Side-chain choices in a minibinder against a soluble P-type ATPase from Legionella

The target, a soluble Legionella P-type ATPase or one domain of it: MGHSMIKVNIPGFTDLTIHDVILDYNGTLAVDGLLITGVASELIELSKKVTIHVVTGDSLGTAKSELQGIPCNVLIVPPMEQGLAKQNYLQKLNAKETVSIGNGRNDQQVMKDSAVGILILGKEGTAVEALNAADIVVSNIFDAINLLQHPNRLLSTLRS

The starting minibinder, 63 residues long: SAVPVEIRGGYVFFPPDFEELGIVLILKLSPERYAELEPELRERLPVFRVGEDIYLLIQRDRS

Predicted structure:
Amino acid sequence: MGHSMIKVNIPGFTDLTIHDVILDYNGTLAVDGLLITGVASELIELSKKVTIHVVTGDSLGTAKSELQGIPCNVLIVPPMEQGLAKQNYLQKLNAKETVSIGNGRNDQQVMKDSAVGILILGKEGTAVEALNAADIVVSNIFDAINLLQHPNRLLSTLRS
Amino acid sequence: SAVPVEIRGGYVFFPPDFEELGIVLILKLSPERYAELEPELRERLPVFRVGEDIYLLIQRDRS
């Protein structure tokens, strides 16, 4: 278990070894409390290489059932304390080997403190504070996961 | 080539044709890091700016 890792070479960043991924749920993995179609299989494949942690307020009460069968740790936290809870959770991990992925202001501190913070763009605008905290921005969760799984495919454009 | 963004009420809004750019990755760079890129790369890749930071847009491969 402790020997699975992802190595990432991103232009402008030091080469990274990633052991852990912290994920938000609604707006990142799910819409209206339901996993985005195709996300479950992507998380199962990613879990073969890293430890996945989902930290969420779970306002719709669906996260545990929707994530059942996916190898990941799920932590339900009070909705008003999500930012602090994610930051505290990261402190129990090795921040230098953790990627955090989220979509809003509640993710800014965990993204700043993680080795890499990945922000998923919102459809109706993106908070300036979240943009400022992120290292990488993507349009959807699949592009974030694909970057971690196949960084060379996404970065080939920069080479030429 | 700069992508025009609008900043209102603490939020960044992208132009209506933003999705047509086929963006797969956006990298936040300091001005110093951006200046270190090859000039041809800087000319080819679109950017937008928020404050002092430069957001470099990586487009889907267009054969």

The site centres on two target strands. In the starting complex, binder Gly10 and Val12 form backbone hydrogen bonds with target Val128 and Thr126, while binder Ile26 and Lys28 pair with target Val137 and Asp135. Nearby, the target's helices present Leu131, Leu154, Thr157 and Leu158. All structures and binding outcomes here are computed, not measured. Each design makes one mutation in the best design so far, and the mutation is kept only if it brings a predicted gain.

The first design changes leucine 41, in the binder's second helix, to tryptophan. It scores level with the start, so leucine stays. Leu41 rests against target Leu158. The indole keeps that contact, reaches target Pro11 and donates a hydrogen bond to the Leu158 backbone. There appears to be room for a large ring, but extra contacts need not improve a design.

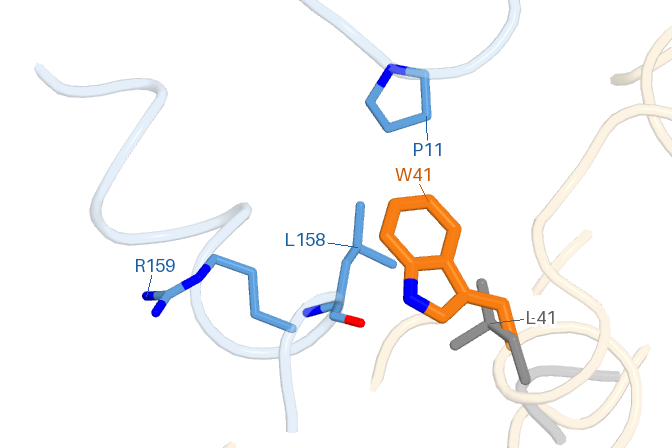
Leucine 41 (gray) to tryptophan (orange), with target Pro11, Leu158 and Arg159 in blue. The close-ups each come from a single predicted structure, whose polar contacts are dashed; a bond that most other predictions lack is treated as absent in the text.

Mutating isoleucine 26 to lysine, in the binder's third strand, gives a predicted loss. Ile26 meets target Val137 through both backbone pairing and side-chain packing. The lysine variant cannot be placed reliably on the target, so its contacts are unknown. A flexible, charged side chain is probably a poor substitute for a branched hydrocarbon beside a valine.

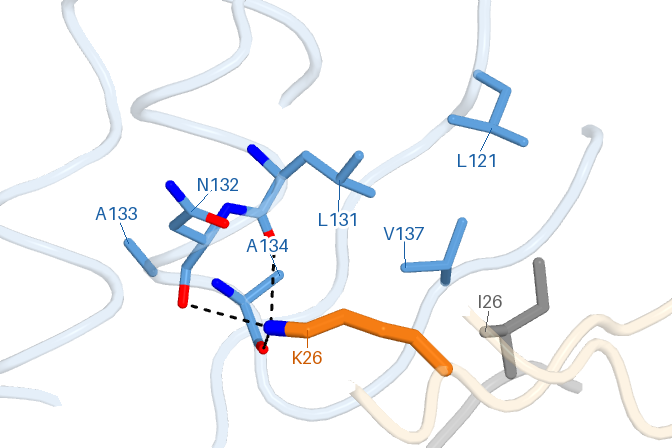
Isoleucine 26 to lysine, with target residues including Leu121, Leu131 and Val137.

Next door, leucine 25 to alanine scores above the start. Leu25 lies against target Ile136, whereas alanine meets target Leu154. Elsewhere, binder Val50 gains contact with target Val128 and binder Ile58 with Leu154, while binder Tyr11 and Phe13 leave target Arg105 and Glu124. The smaller side chain may let the binder settle differently into the site. Ala25 is carried forward.

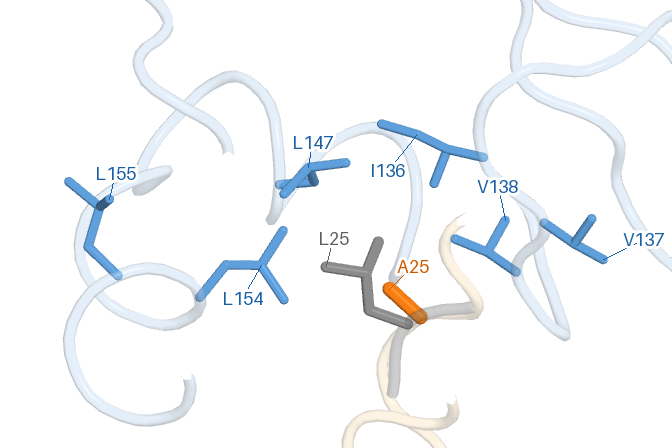
Leucine 25 to alanine, with target residues including Ile136, Val138 and Leu154.

In the binder's fifth strand, isoleucine 58 to valine leaves the prediction essentially unchanged and is not kept. Both side chains sit against target Leu154, Thr157 and Leu158. Valine is a carbon shorter but still branched and hydrophobic, which seems sufficient for this patch.

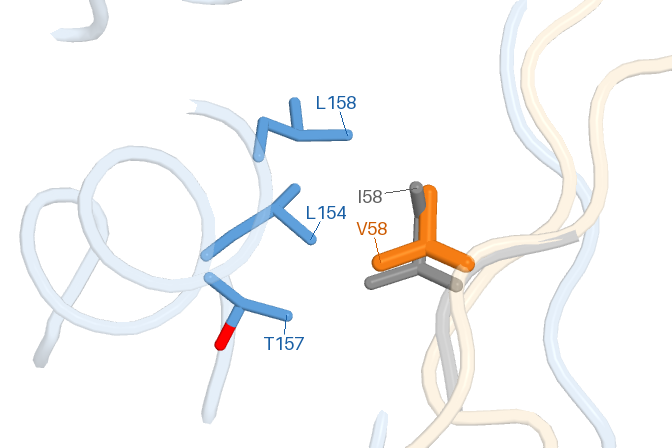
Isoleucine 58 to valine, beside target Leu154, Thr157 and Leu158.

Tyrosine 55 to phenylalanine, in the same strand, brings a predicted gain. Tyrosine touches target Leu131 and hydrogen-bonds to its backbone. Without the hydroxyl, the ring still contacts Leu131 and also reaches target Val137, while binder Lys28 takes up a hydrogen bond to the Leu131 backbone. A plain ring may suit these hydrocarbon neighbours better, leaving the carbonyl to lysine. Phe55 joins Ala25 in the best design so far.

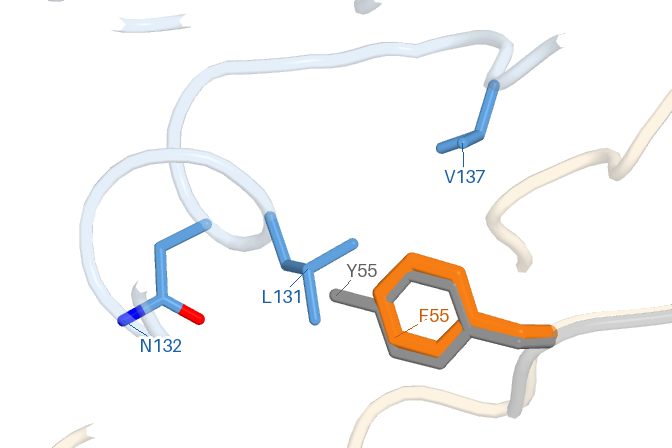
Tyrosine 55 to phenylalanine, near target Leu131, Asn132 and Val137.

Changing leucine 41 to glycine produces a large predicted loss. The position loses its hold on target Leu158, and although binder Leu56 now meets that residue, binder Lys28 gives up its bond to target Leu131. Since tryptophan is tolerated here, the need is probably for hydrophobic bulk more than an exact shape. Glycine may also destabilize the binder's helix.

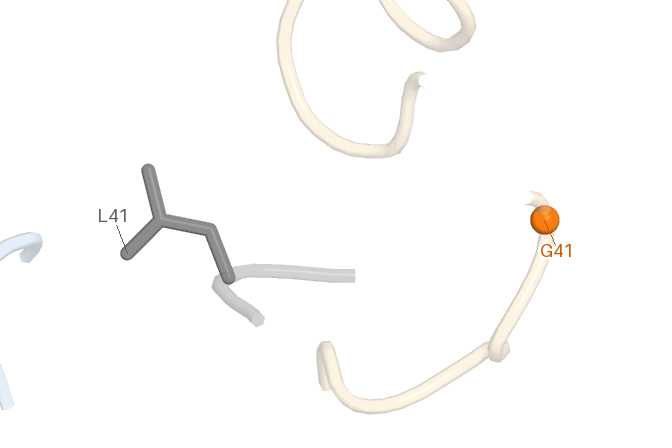
Leucine 41 to glycine, with the old binder laid onto the new pose and no target residue near enough to draw.

With phenylalanine 18 mutated to aspartate in a binder loop, the design scores far below the best so far. The ring only grazes target Leu121, and aspartate finds no lasting partner. The bond from binder Lys28 to target Leu131 also disappears. These small changes hardly explain so large an effect; the ring may support the binder's own fold.

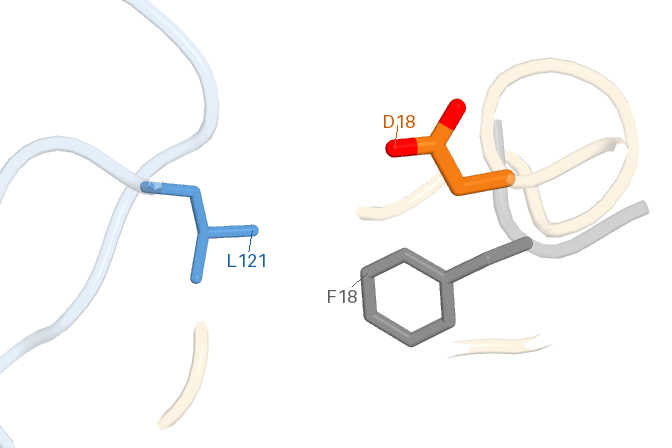
Phenylalanine 18 to aspartate, near target Leu121.

Lysine 28 to isoleucine, in the third strand, is a large predicted loss. Lys28 pairs with target Asp135 through its backbone, and its side chain hydrogen-bonds to the backbone of target Leu131, Asn132 and Ala134. No dependable complex emerges for isoleucine. Carbonyls exposed at the end of a helix are good partners for an ammonium group, and a hydrocarbon side chain cannot donate to them, which likely accounts for the result.

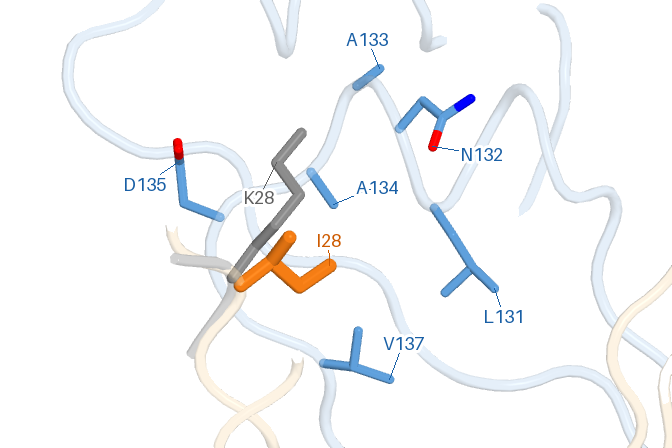
Lysine 28 to isoleucine, with target Leu131 through Asp135 and Val137.

Isoleucine 58 to valine is tried again, now alongside Phe55, and scores about even with the best design so far. Contacts with target Leu154, Thr157 and Leu158 persist, so the shorter side chain is tolerated in both backgrounds. Isoleucine remains.

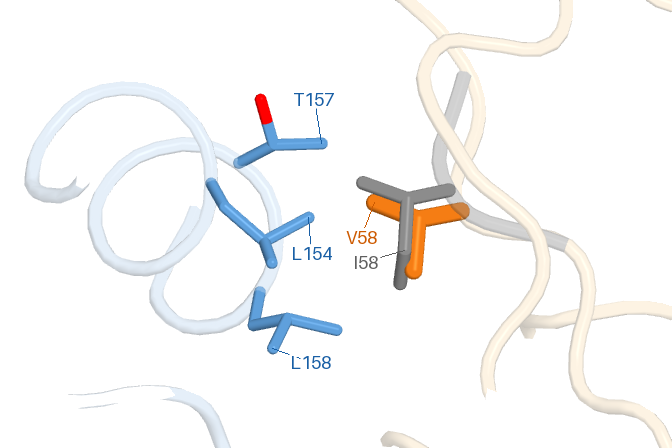
Isoleucine 58 to valine, with target Leu154, Thr157 and Leu158.

Taking isoleucine 58 to serine gives a large predicted loss. Serine only brushes target Leu154, Thr157 and Leu158, and binder Lys28 loses its bond to target Leu131. Read together with valine, this suggests that the position can spare a carbon but needs enough nonpolar surface to cover the leucines.

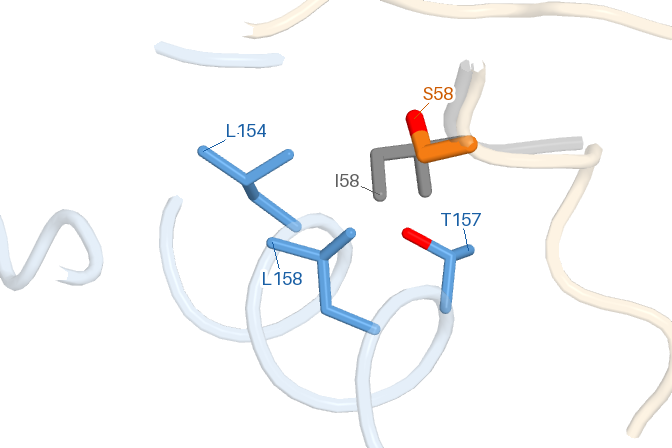
Isoleucine 58 to serine, facing target Leu154, Thr157 and Leu158.

The design that changes phenylalanine 55 to aspartate scores far below the best so far. Packing against target Leu131 and Val137 dwindles to a faint contact with Leu131. Binder Lys28 also loses its hydrogen bonds to target Asn132 and Ala134, and new contacts elsewhere do not compensate. A carboxylate is costly to bury among hydrophobic groups, and it may also draw the lysine away from its partners.

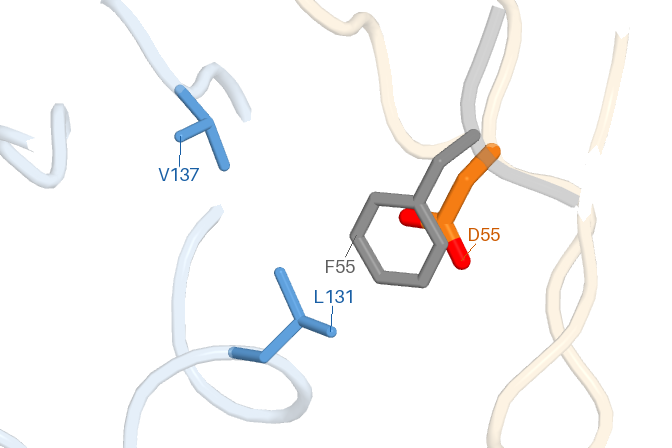
Phenylalanine 55 to aspartate, beside target Leu131 and Val137.

Lysine 28 to arginine results in a predicted loss. Arginine retains the backbone pairing with target Asp135 and the bonds to Asn132 and Ala134, and adds a salt bridge to Asp135, but misses the Leu131 backbone. Keeping a positive donor costs less than isoleucine does, yet lysine's compact tip seems to fit these carbonyls better than a broad, flat guanidinium group.

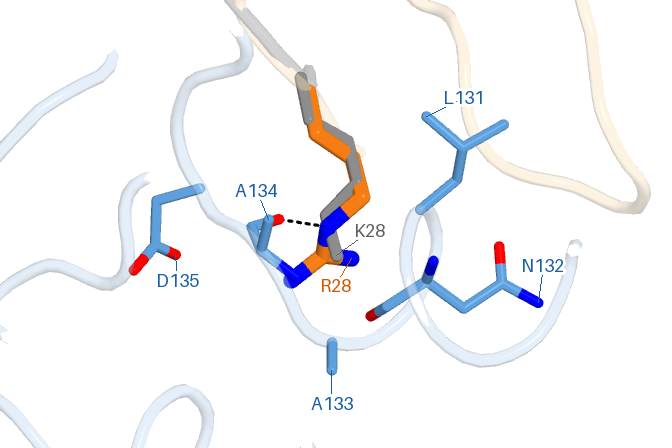
Lysine 28 to arginine, with target Leu131 through Asp135.

Further back along the third strand, valine 24 to leucine scores above the best design so far. In that design, Val24 makes only glancing contact with target Val138 and Asp143. Leucine extends to target Arg153 and Leu154, where its extra length plausibly covers the leucine and the aliphatic part of the arginine. Leu24 is carried forward with Ala25 and Phe55.

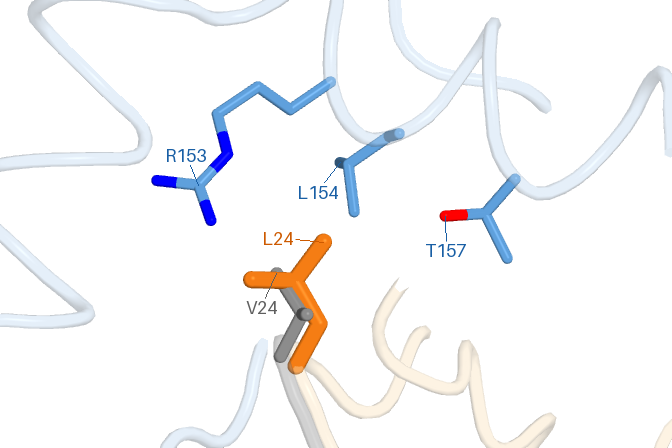
Valine 24 to leucine, near target Arg153, Leu154 and Thr157.

In the binder's second strand, valine 12 to tryptophan leads to a predicted loss. Valine pairs its backbone with target Thr126 and leans on Leu131. Tryptophan instead lies along target Gly125, Thr126 and Ala127 and hydrogen-bonds to the Glu124 backbone, while binder Val50 leaves target Val128. The bulky ring appears to gain its contacts at the expense of more useful strand pairing.

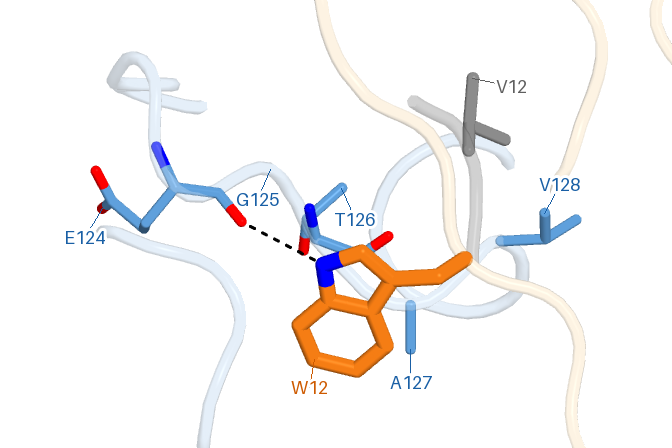
Valine 12 to tryptophan, with the old binder laid onto the new pose beside target Glu124 through Val128.

When leucine 27 is mutated to alanine in the third strand, the predicted loss is large. Leu27 spans target Ile10 and Ile136, whereas alanine reaches neither and just skims Asp135. Binder Leu24 also slips off target Leu154. A methyl group probably leaves a gap between the isoleucines.

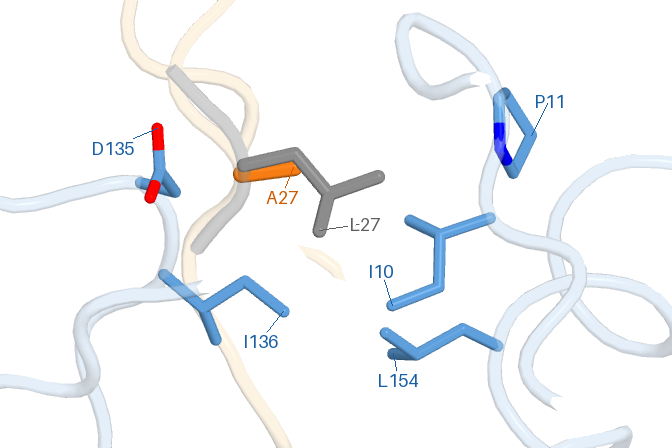
Leucine 27 to alanine, with target Ile10, Pro11, Asp135, Ile136 and Leu154.

Glutamine 59 to serine, in the fifth strand, scores below the best design so far. The Gln59 backbone hydrogen-bonds to target Thr157, but serine keeps only a marginal contact there. Because serine has the same backbone atoms, the effect is presumably indirect, perhaps a shift in how the strand lies.

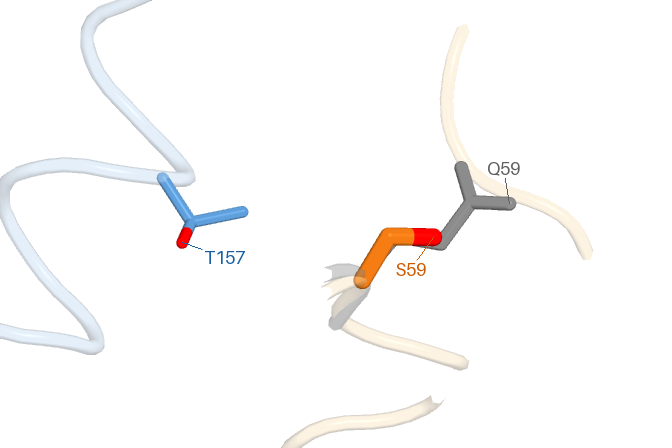
Glutamine 59 to serine, beside target Thr157.

Mutating alanine 25 to tyrosine causes a large predicted loss. In the best design so far, alanine sits lightly against target Ile136, Val137, Val138 and Leu154. Tyrosine presses on target Leu147 and Leu154, and binder Leu24 loses its own contact with Leu154. With alanine scoring above both leucine and tyrosine, space here seems limited.

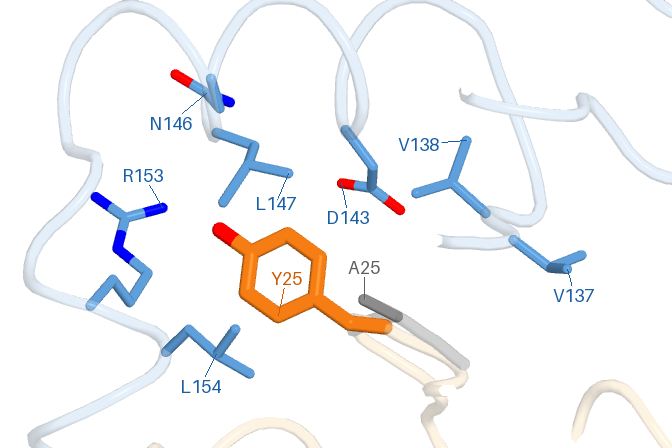
Alanine 25 to tyrosine, with target residues including Val138, Leu147 and Leu154.

Phenylalanine 48 to tyrosine, in the binder's fourth strand, scores far below the best design so far. A slight contact with target Leu131 vanishes. Binder Leu24, Ile26 and Val50 lose their packing against target Leu154, Val137 and Val128, respectively, while binder Phe13 and Phe14 find new contacts. The local change explains little, but a hydroxyl in a hydrophobic part of the binder could disturb the wider fit.

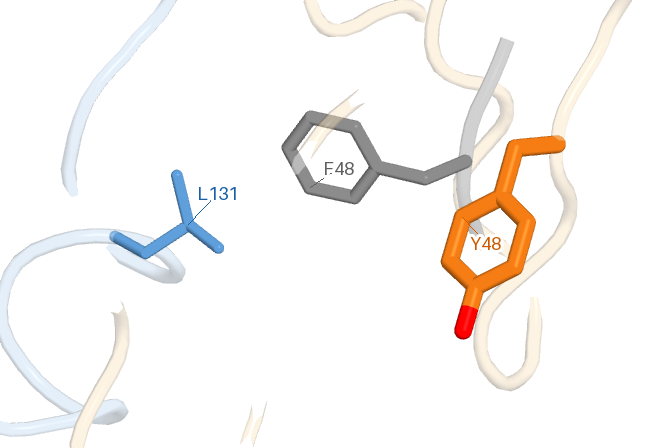
Phenylalanine 48 to tyrosine, near target Leu131.

The best design overall combines valine 24 to leucine, leucine 25 to alanine and tyrosine 55 to phenylalanine. It scores far above the start, and its interface is predicted with confidence.

Its sequence is: SAVPVEIRGGYVFFPPDFEELGILAILKLSPERYAELEPELRERLPVFRVGEDIFLLIQRDRS

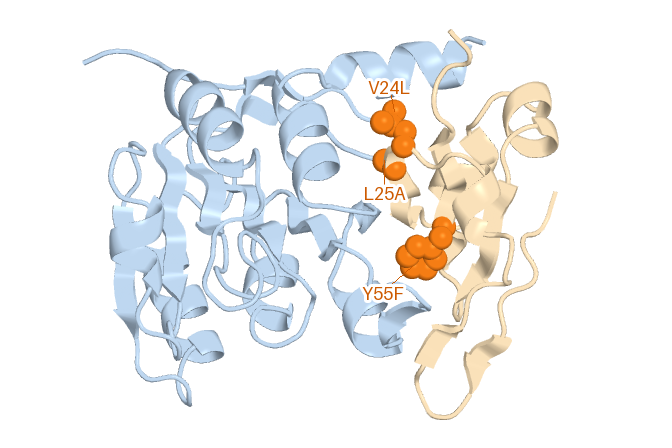
The final complex, with the target pale blue, the binder pale orange and the side chains that differ from the start as orange spheres.

Against this target, the predictions favor backbone pairing flanked by well-fitted hydrophobic side chains. Binder Gly10, Val12 and Phe14 pair with target Val128, Thr126 and Glu124, and binder Ile26 and Lys28 with target Val137 and Asp135. Along the binder's third strand, the preferred pattern is leucine at 24 for reach, a small residue at 25, hydrophobic residues at 26 and 27, and lysine at 28 for the target's exposed carbonyls. Phenylalanine at 55 suits target Leu131, while a sizeable hydrophobic residue at 41 and isoleucine or valine at 58 cover the patch around target Leu158.

The predictions also favor keeping binder Phe18, Phe48 and Gln59, although their side chains contact the target little. They disfavor lysine at 26 and aspartate at 55, bulky rings at 12 or 25, and very small side chains at 27, 41 or 58. An added hydrogen bond or salt bridge is best judged by what it displaces.